Substitutions in a minibinder against a Streptomyces PucR domain

The binder covers a largely helical surface, with one adjoining loop, on a PucR C-terminal helix-turn-helix domain-containing protein from Streptomyces. All structures and binding effects described here are computed and await experimental testing.

Target: MRASLGQARFALAAAGPEAPVRGVEQLDTLAELLAGVPREVRAVFGTRTLGALGEGMLRETLEVFLAHNCSWTRTAEALHLHVNTVHYRIERVETLTGRDLSRLDHKLDLYAALRCL

Starting binder, 72 residues: QSEREMRRMVREGIRAFRKFSPDIPASDATLERVARKAFREHKKKHAKVDMDEAIDRFMILAFNGGELNLNQ

A model of the two together, with the target as the first chain:
């Protein structure tokens, strides 16, 4: 029954004032899984992964880009920008984070990091 | 010092424009005029100039502000 103890500790760590303790049945999304990671650990992961990428237009663009399945056209439409401006911004995101947004694992790292802030 | 910073920002802005807009014909003189306008406006609004934000403002002004005659 060691798995049951580990599951209980994870569910307790995910709980908060507005999110009461729930069973592991509530762990079928990345956001729910990350919520079980202690807050201090999430902050370290988010900060290190995003690197020099601070709050502002570049972070907003990354969020929209990932939300639109990395579609250049849909991102440009959502931000009301020319697609070439989106290309510039994403290249700056790659430079500041050290990540390559053509790679799935790097997209996942950035996506997870944004949820750890 | 201030003019040296402006020339560096203009150079980087034109480089970024050319990289991402290779098919858009615009003279270096036109791009410099638009870049200087964008960077002066950005500097008025911010106590410290961030190169990425300054170049972003130039790109927006060039494409969305109608400062380039993109049909010529």
């Amino acid at each position: 029954m060691r798995a049951s103890l580990g599951q209980a500790r994870f569910a307790l760590a995910a709980a908060g004032p507005e999110a009461p303790v729930r069973g592991v049945e509530q762990l079928d999304t990345l956001a729910e899984l990350l919520a079980g990671v202690p807050r201090e650990v999430r902050a370290v992961f988010g900060t290190r992964t995003l690197g020099a990428l601070g709050e502002g237009m570049l972070r907003e663009t990354l969020e929209v880009f990932l939300a639109h399945n990395c579609s250049w056209t849909r991102t440009a439409e959502a931000l009301h920008l020319h697609v070439n401006t989106v290309h510039y911004r994403i290249e700056r995101v790659e430079t500041l984070t050290g990540r390559d947004l053509s790679r799935l694992d790097h997209k996942l790292d950035l996506y997870a990091a944004l949820r750890c802030l | 010092q201030s003019e040296r910073e402006m020339r560096r920002m203009v150079r980087e802005g034109i480089r970024a424009f050319r990289k991402f807009s290779p098919d858009i014909p615009a003279s270096d003189a036109t791009l410099e005029r638009v870049a200087r306008k964008a960077f002066r406006e950005h500097k008025k609004k911010h106590a410290k100039v961030d190169m990425d934000e300054a170049i972003d403002r130039f790109m927006i002004l060039a494409f969305n502000g109608g400062e380039l005659n993109l049909n010529q």

The binder's first helix lies against target His87, Tyr88 and Glu91. Its third helix runs from target Arg92, past Met57 and Arg89, to the His80–His82 loop. Each mutant is made from and compared with the current lead, initially the starting binder.

1. Ala16Gly/Phe20His is predicted to have essentially no effect on binding. In the first helix, Gly16 loses alanine's contact with target Tyr88. His20 keeps phenylalanine's packing against target His87, Tyr88 and Glu91 and adds a hydrogen bond to Glu91. Gain and loss may cancel, and the lead stays.

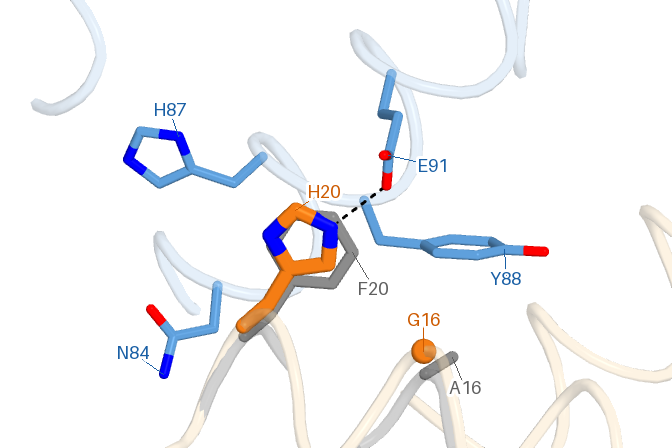
Phe20His and Ala16Gly near target Asn84, His87, Tyr88 and Glu91, with old side chains gray, new ones orange and target residues blue. Dashes in these pictures mark polar contacts in a single prediction; a bond that most other predictions lack is treated as absent in the text.

2. In this binder, Glu53Lys/Asp56Arg sharply reduces predicted binding. Both original third-helix acids pack against target Met57, and Asp56 forms a salt bridge with target Arg89. The mutant has no reliable modelled placement, plausibly because the new positive charges are repelled by the target's arginines.

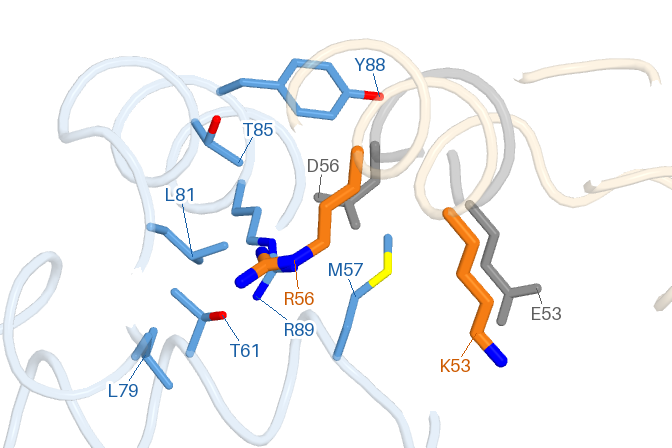
Asp56Arg and Glu53Lys, laid onto the lead's pose, near target Met57 and Arg89.

3. If Phe20Leu/Asp56Gly is engineered into this binder, the target is expected to find it a much looser partner. Leu20 retains target Asn84 and Tyr88 but loses His87 and Glu91. Gly56 gives up the salt bridge to target Arg89 and may destabilize its helix. Either substitution could be responsible.

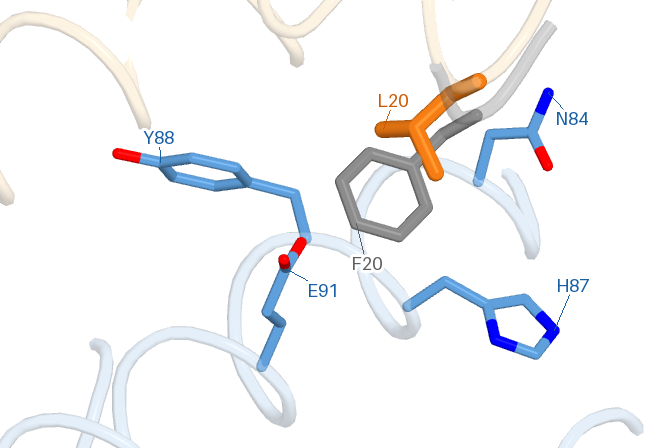
Phe20Leu beside target Asn84, His87, Tyr88 and Glu91.

4. Glu53Asp/Arg57Leu is predicted to improve binding. Binder residue 53 trades packing on target Met57 for a salt bridge with target Arg92, replacing the one made by binder Asp52. Binder residue 57 makes no lasting contact in either form, although removing its positive charge may help near a basic surface. This mutant becomes the current lead.

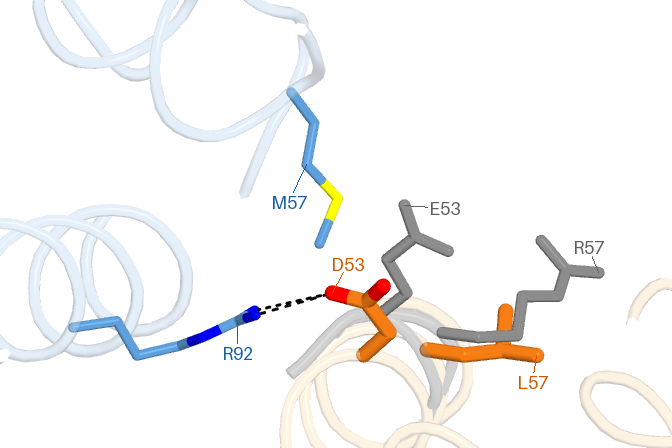
Glu53Asp and Arg57Leu with target Met57 and Arg92.

5. In this binder, Phe20Ser/Ile55Val greatly reduces computed binding. Ser20 only grazes target Asn84, abandoning the broad patch that phenylalanine covers. The smaller Val55, in the third helix, still meets target Tyr88. Loss of the ring is the more visible explanation, though valine may contribute.

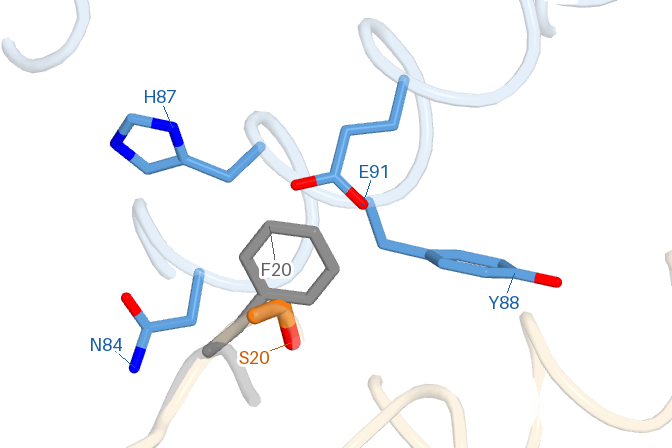
Phe20Ser beside target Asn84, His87, Tyr88 and Glu91.

6. If Lys19Tyr/Met59Leu is introduced, the target is expected to find the binder a looser partner. In the first helix, uncharged Tyr19 cannot keep lysine's salt bridge with target Glu91. In the third, Leu59 retains target Tyr88 but loses Thr85, which the longer methionine reaches. Both losses may matter.

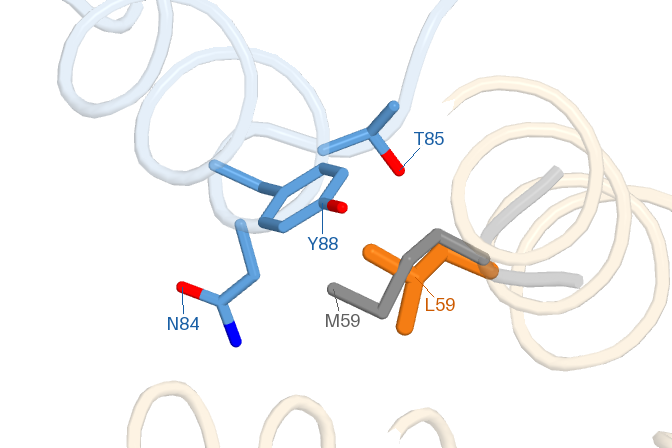
Met59Leu near target Asn84, Thr85 and Tyr88.

7. Asp53Glu/Asp56Ser is predicted to improve binding. The restored Glu53 returns to target Met57, and binder Asp52 regains its salt bridge with target Arg92 while also packing on Leu58. Ser56 keeps aspartate's contact with target Met57 and replaces the Arg89 salt bridge with a hydrogen bond, so a charge appears unnecessary here. This becomes the current lead, carrying Asp56Ser and Arg57Leu.

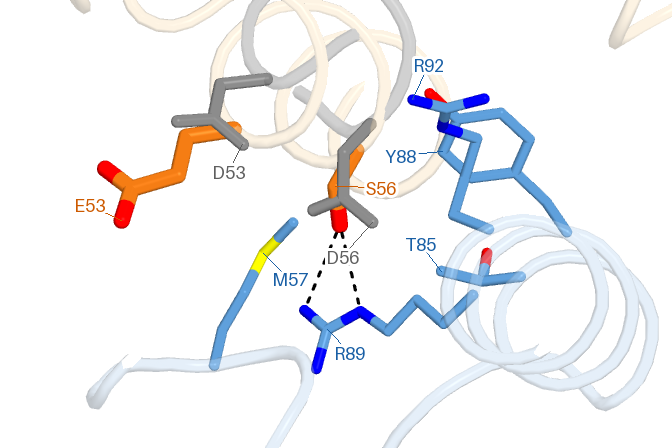
Asp56Ser and Asp53Glu near target Met57, Arg89 and Arg92.

8. In this binder, Glu53Asp/Ile55Thr severely reduces predicted binding. The original residues pack on target Met57 and Tyr88, respectively, but the mutant cannot be placed with confidence. Since an earlier lead accommodates Asp53, suspicion falls on Thr55, which puts a smaller, polar side chain where isoleucine meets an aromatic ring.

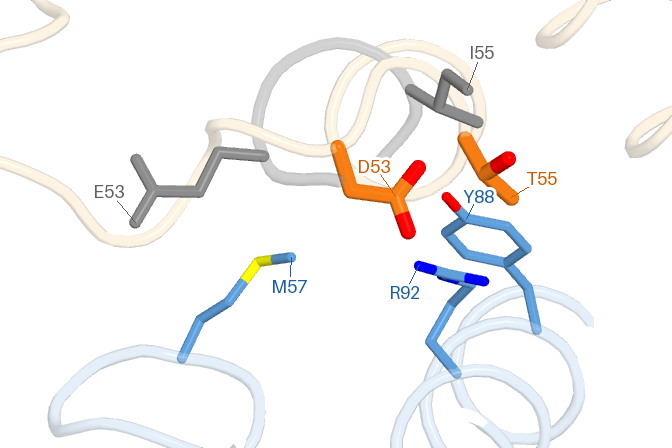
Glu53Asp and Ile55Thr, laid onto the lead's pose, near target Met57, Tyr88 and Arg92.

9. If Lys19Arg/Glu53Arg is engineered into this binder, the target is expected to find it a looser partner. Arg19 preserves the salt bridge with target Glu91, and Arg53 still packs on target Met57, so the contacts do not explain the decline. Charge reversal near the target's arginines is a possible cause, consistent with mutant 2.

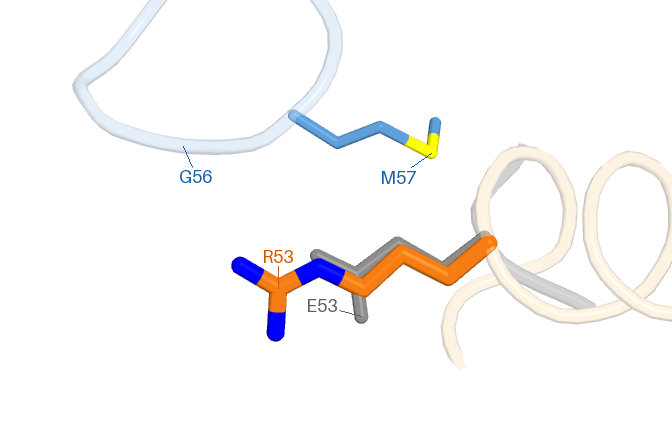
Glu53Arg beside target Gly56 and Met57.

10. Asp52Gln/Ile55Met is predicted to weaken binding greatly. Gln52 keeps the packing against target Leu58 and Arg92, but the salt bridge to Arg92 becomes a hydrogen bond. Met55 still touches target Tyr88. The loss may reflect the missing charge, or a poorer fit of flexible methionine than of branched isoleucine.

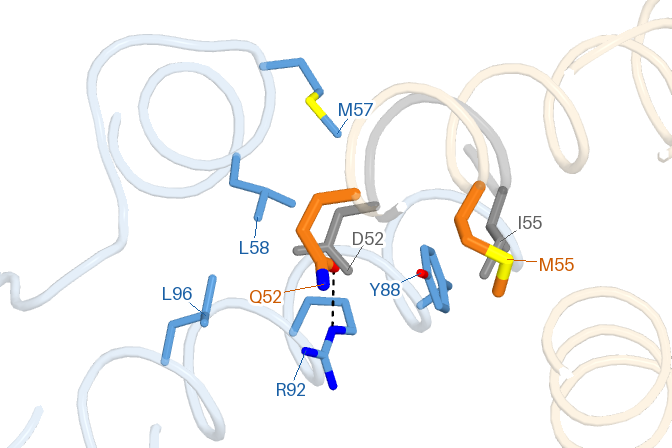
Asp52Gln and Ile55Met near target Leu58, Tyr88 and Arg92.

11. In this binder, Glu53Thr/Phe63Tyr does not appreciably alter predicted binding. Thr53 only brushes target Met57, suggesting that glutamate's packing there is dispensable. Near the end of the third helix, Tyr63 meets target His82 and Asn84 just as phenylalanine does, with no new bond from its hydroxyl. The lead is retained.

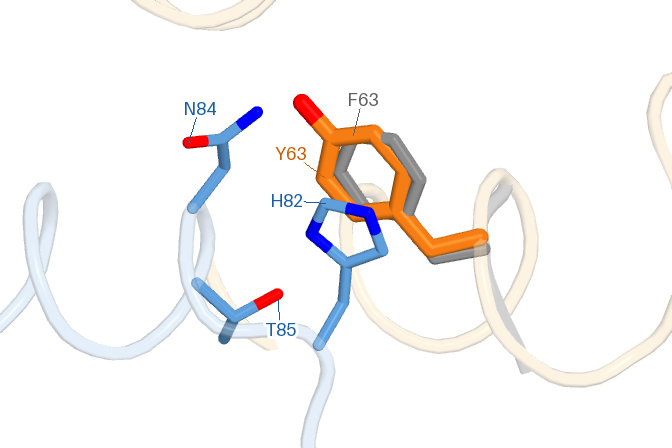
Phe63Tyr beside target His82, Asn84 and Thr85.

12. If Phe20Arg/Asp52Arg is introduced, the target is expected to find the binder a far looser partner. No dependable bound arrangement emerges. The pair removes the ring lying on target His87 and Tyr88, and replaces the acid paired with target Arg92 by a like charge. Either could disrupt the interface.

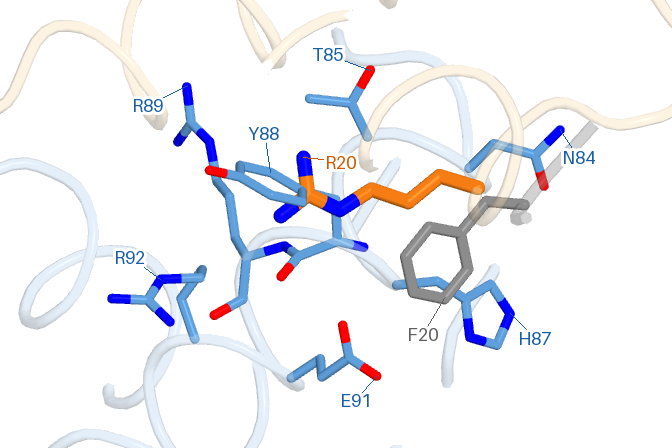
Phe20Arg and Asp52Arg, laid onto the lead's pose, with target His87, Tyr88, Glu91 and Arg92.

13. Ile60Leu/Phe63Ser is predicted to weaken binding markedly. Leu60 still packs on target Leu81, while Ser63 keeps target His82 but loses Asn84. Binder Asn64 also loses its hydrogen bond to the backbone of target His80. Serine may be too small to seat the helix against this loop, although Leu60 could share responsibility.

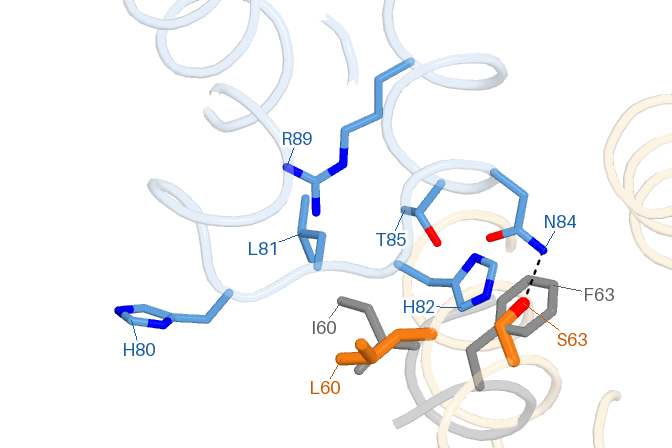
Ile60Leu and Phe63Ser near target His80, Leu81, His82 and Asn84.

14. In this binder, Glu3Arg/Phe63Leu boosts predicted binding. Residue 3, early in the first helix, has no persistent target contact before or after. Leu63 keeps target His82 and, like serine, loses Asn84. Here, however, binder Asn64 gains packing on target Leu81 and a hydrogen bond to the His82 backbone. Leucine may supply enough nonpolar bulk while letting the helix settle closer, though its effect is not isolated. Both substitutions enter the current lead.

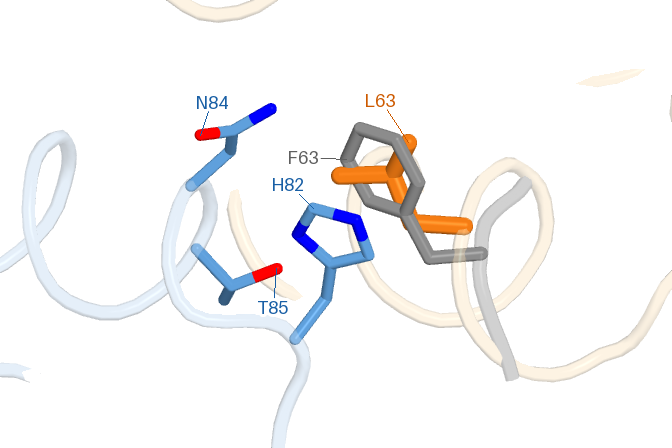
Phe63Leu beside target His82, Asn84 and Thr85.

15. If Phe20Tyr/Ile24Val is engineered into this binder, the target is expected to find it a looser partner. Tyr20 keeps phenylalanine's contacts, but the salt bridge from binder Lys19 to target Glu91 disappears. Val24, in a binder loop, loses isoleucine's marginal contact with target Asn84. The added hydroxyl may disturb the neighboring charge pair, or valine may alter the loop.

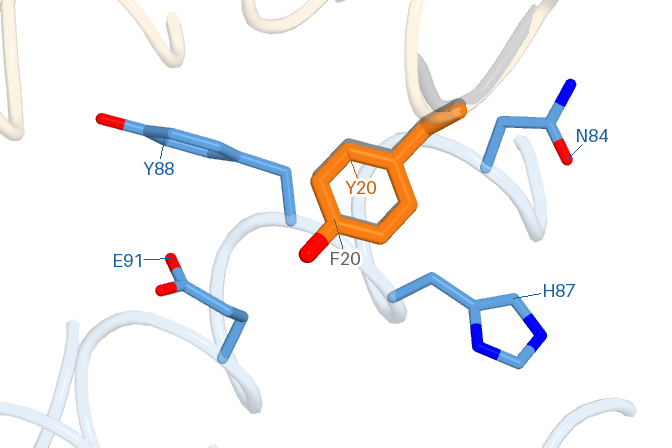
Phe20Tyr beside target Asn84, His87, Tyr88 and Glu91.

16. Met51Phe/Ser56Ala is predicted to weaken binding greatly. In the third helix, Phe51 loses methionine's faint contact with target Tyr88. Ala56 still packs on target Met57 but cannot hydrogen-bond to Arg89. Binder Asp52 also shifts its packing from target Leu58 and Arg92 to Leu96. The missing hydroxyl, the bulky ring or both may displace the helix.

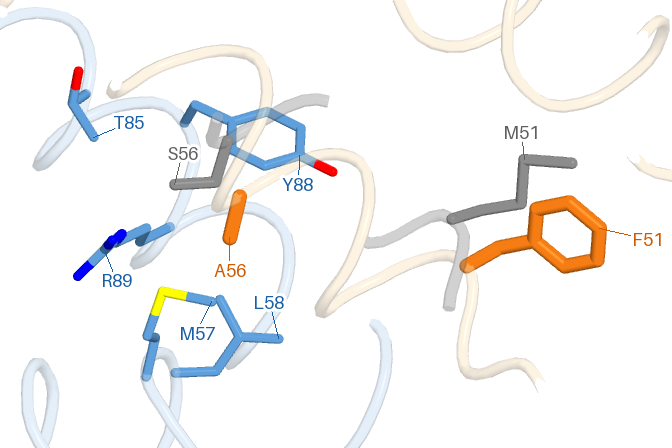
Ser56Ala and Met51Phe near target Met57, Leu58, Tyr88 and Arg89.

The best design overall is mutant 14, which differs from the start by Glu3Arg/Asp56Ser/Arg57Leu/Phe63Leu. Its interface is modelled with confidence, and its predicted binding is far better than the starting binder's.

Final binder: QSRREMRRMVREGIRAFRKFSPDIPASDATLERVARKAFREHKKKHAKVDMDEAISLFMILALNGGELNLNQ

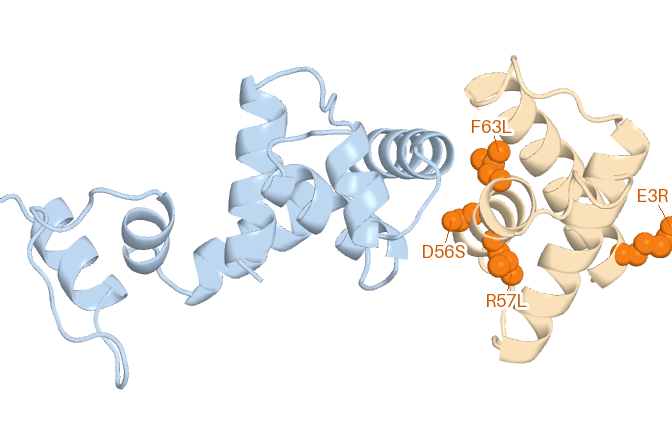
The whole final complex, with the target pale blue, the binder pale orange and side chains that differ from the start as orange spheres.

Because the substitutions come in pairs, the preference at any one position is an inference. Around target Tyr88, the predictions favor nonpolar packing from binder Phe20 and Ile55, with Met59 reaching target Thr85. Histidine appears tolerable at binder position 20, whereas mutants with leucine, serine, arginine or tyrosine there fare worse, as do all those that replace Ile55.

The target's charged residues are best matched by binder Lys19 opposite Glu91, Asp52 opposite Arg92, and a small hydrogen-bond acceptor at position 56, serine or aspartate, opposite Arg89. At the target's His80–His82 loop, the predictions favor binder Ile60, a sizable hydrophobic residue such as leucine at 63, and Asn64 bonding to the backbone. They disfavor positive charge at binder positions 52, 53 and 56, glycine or alanine at 56, and serine at 63.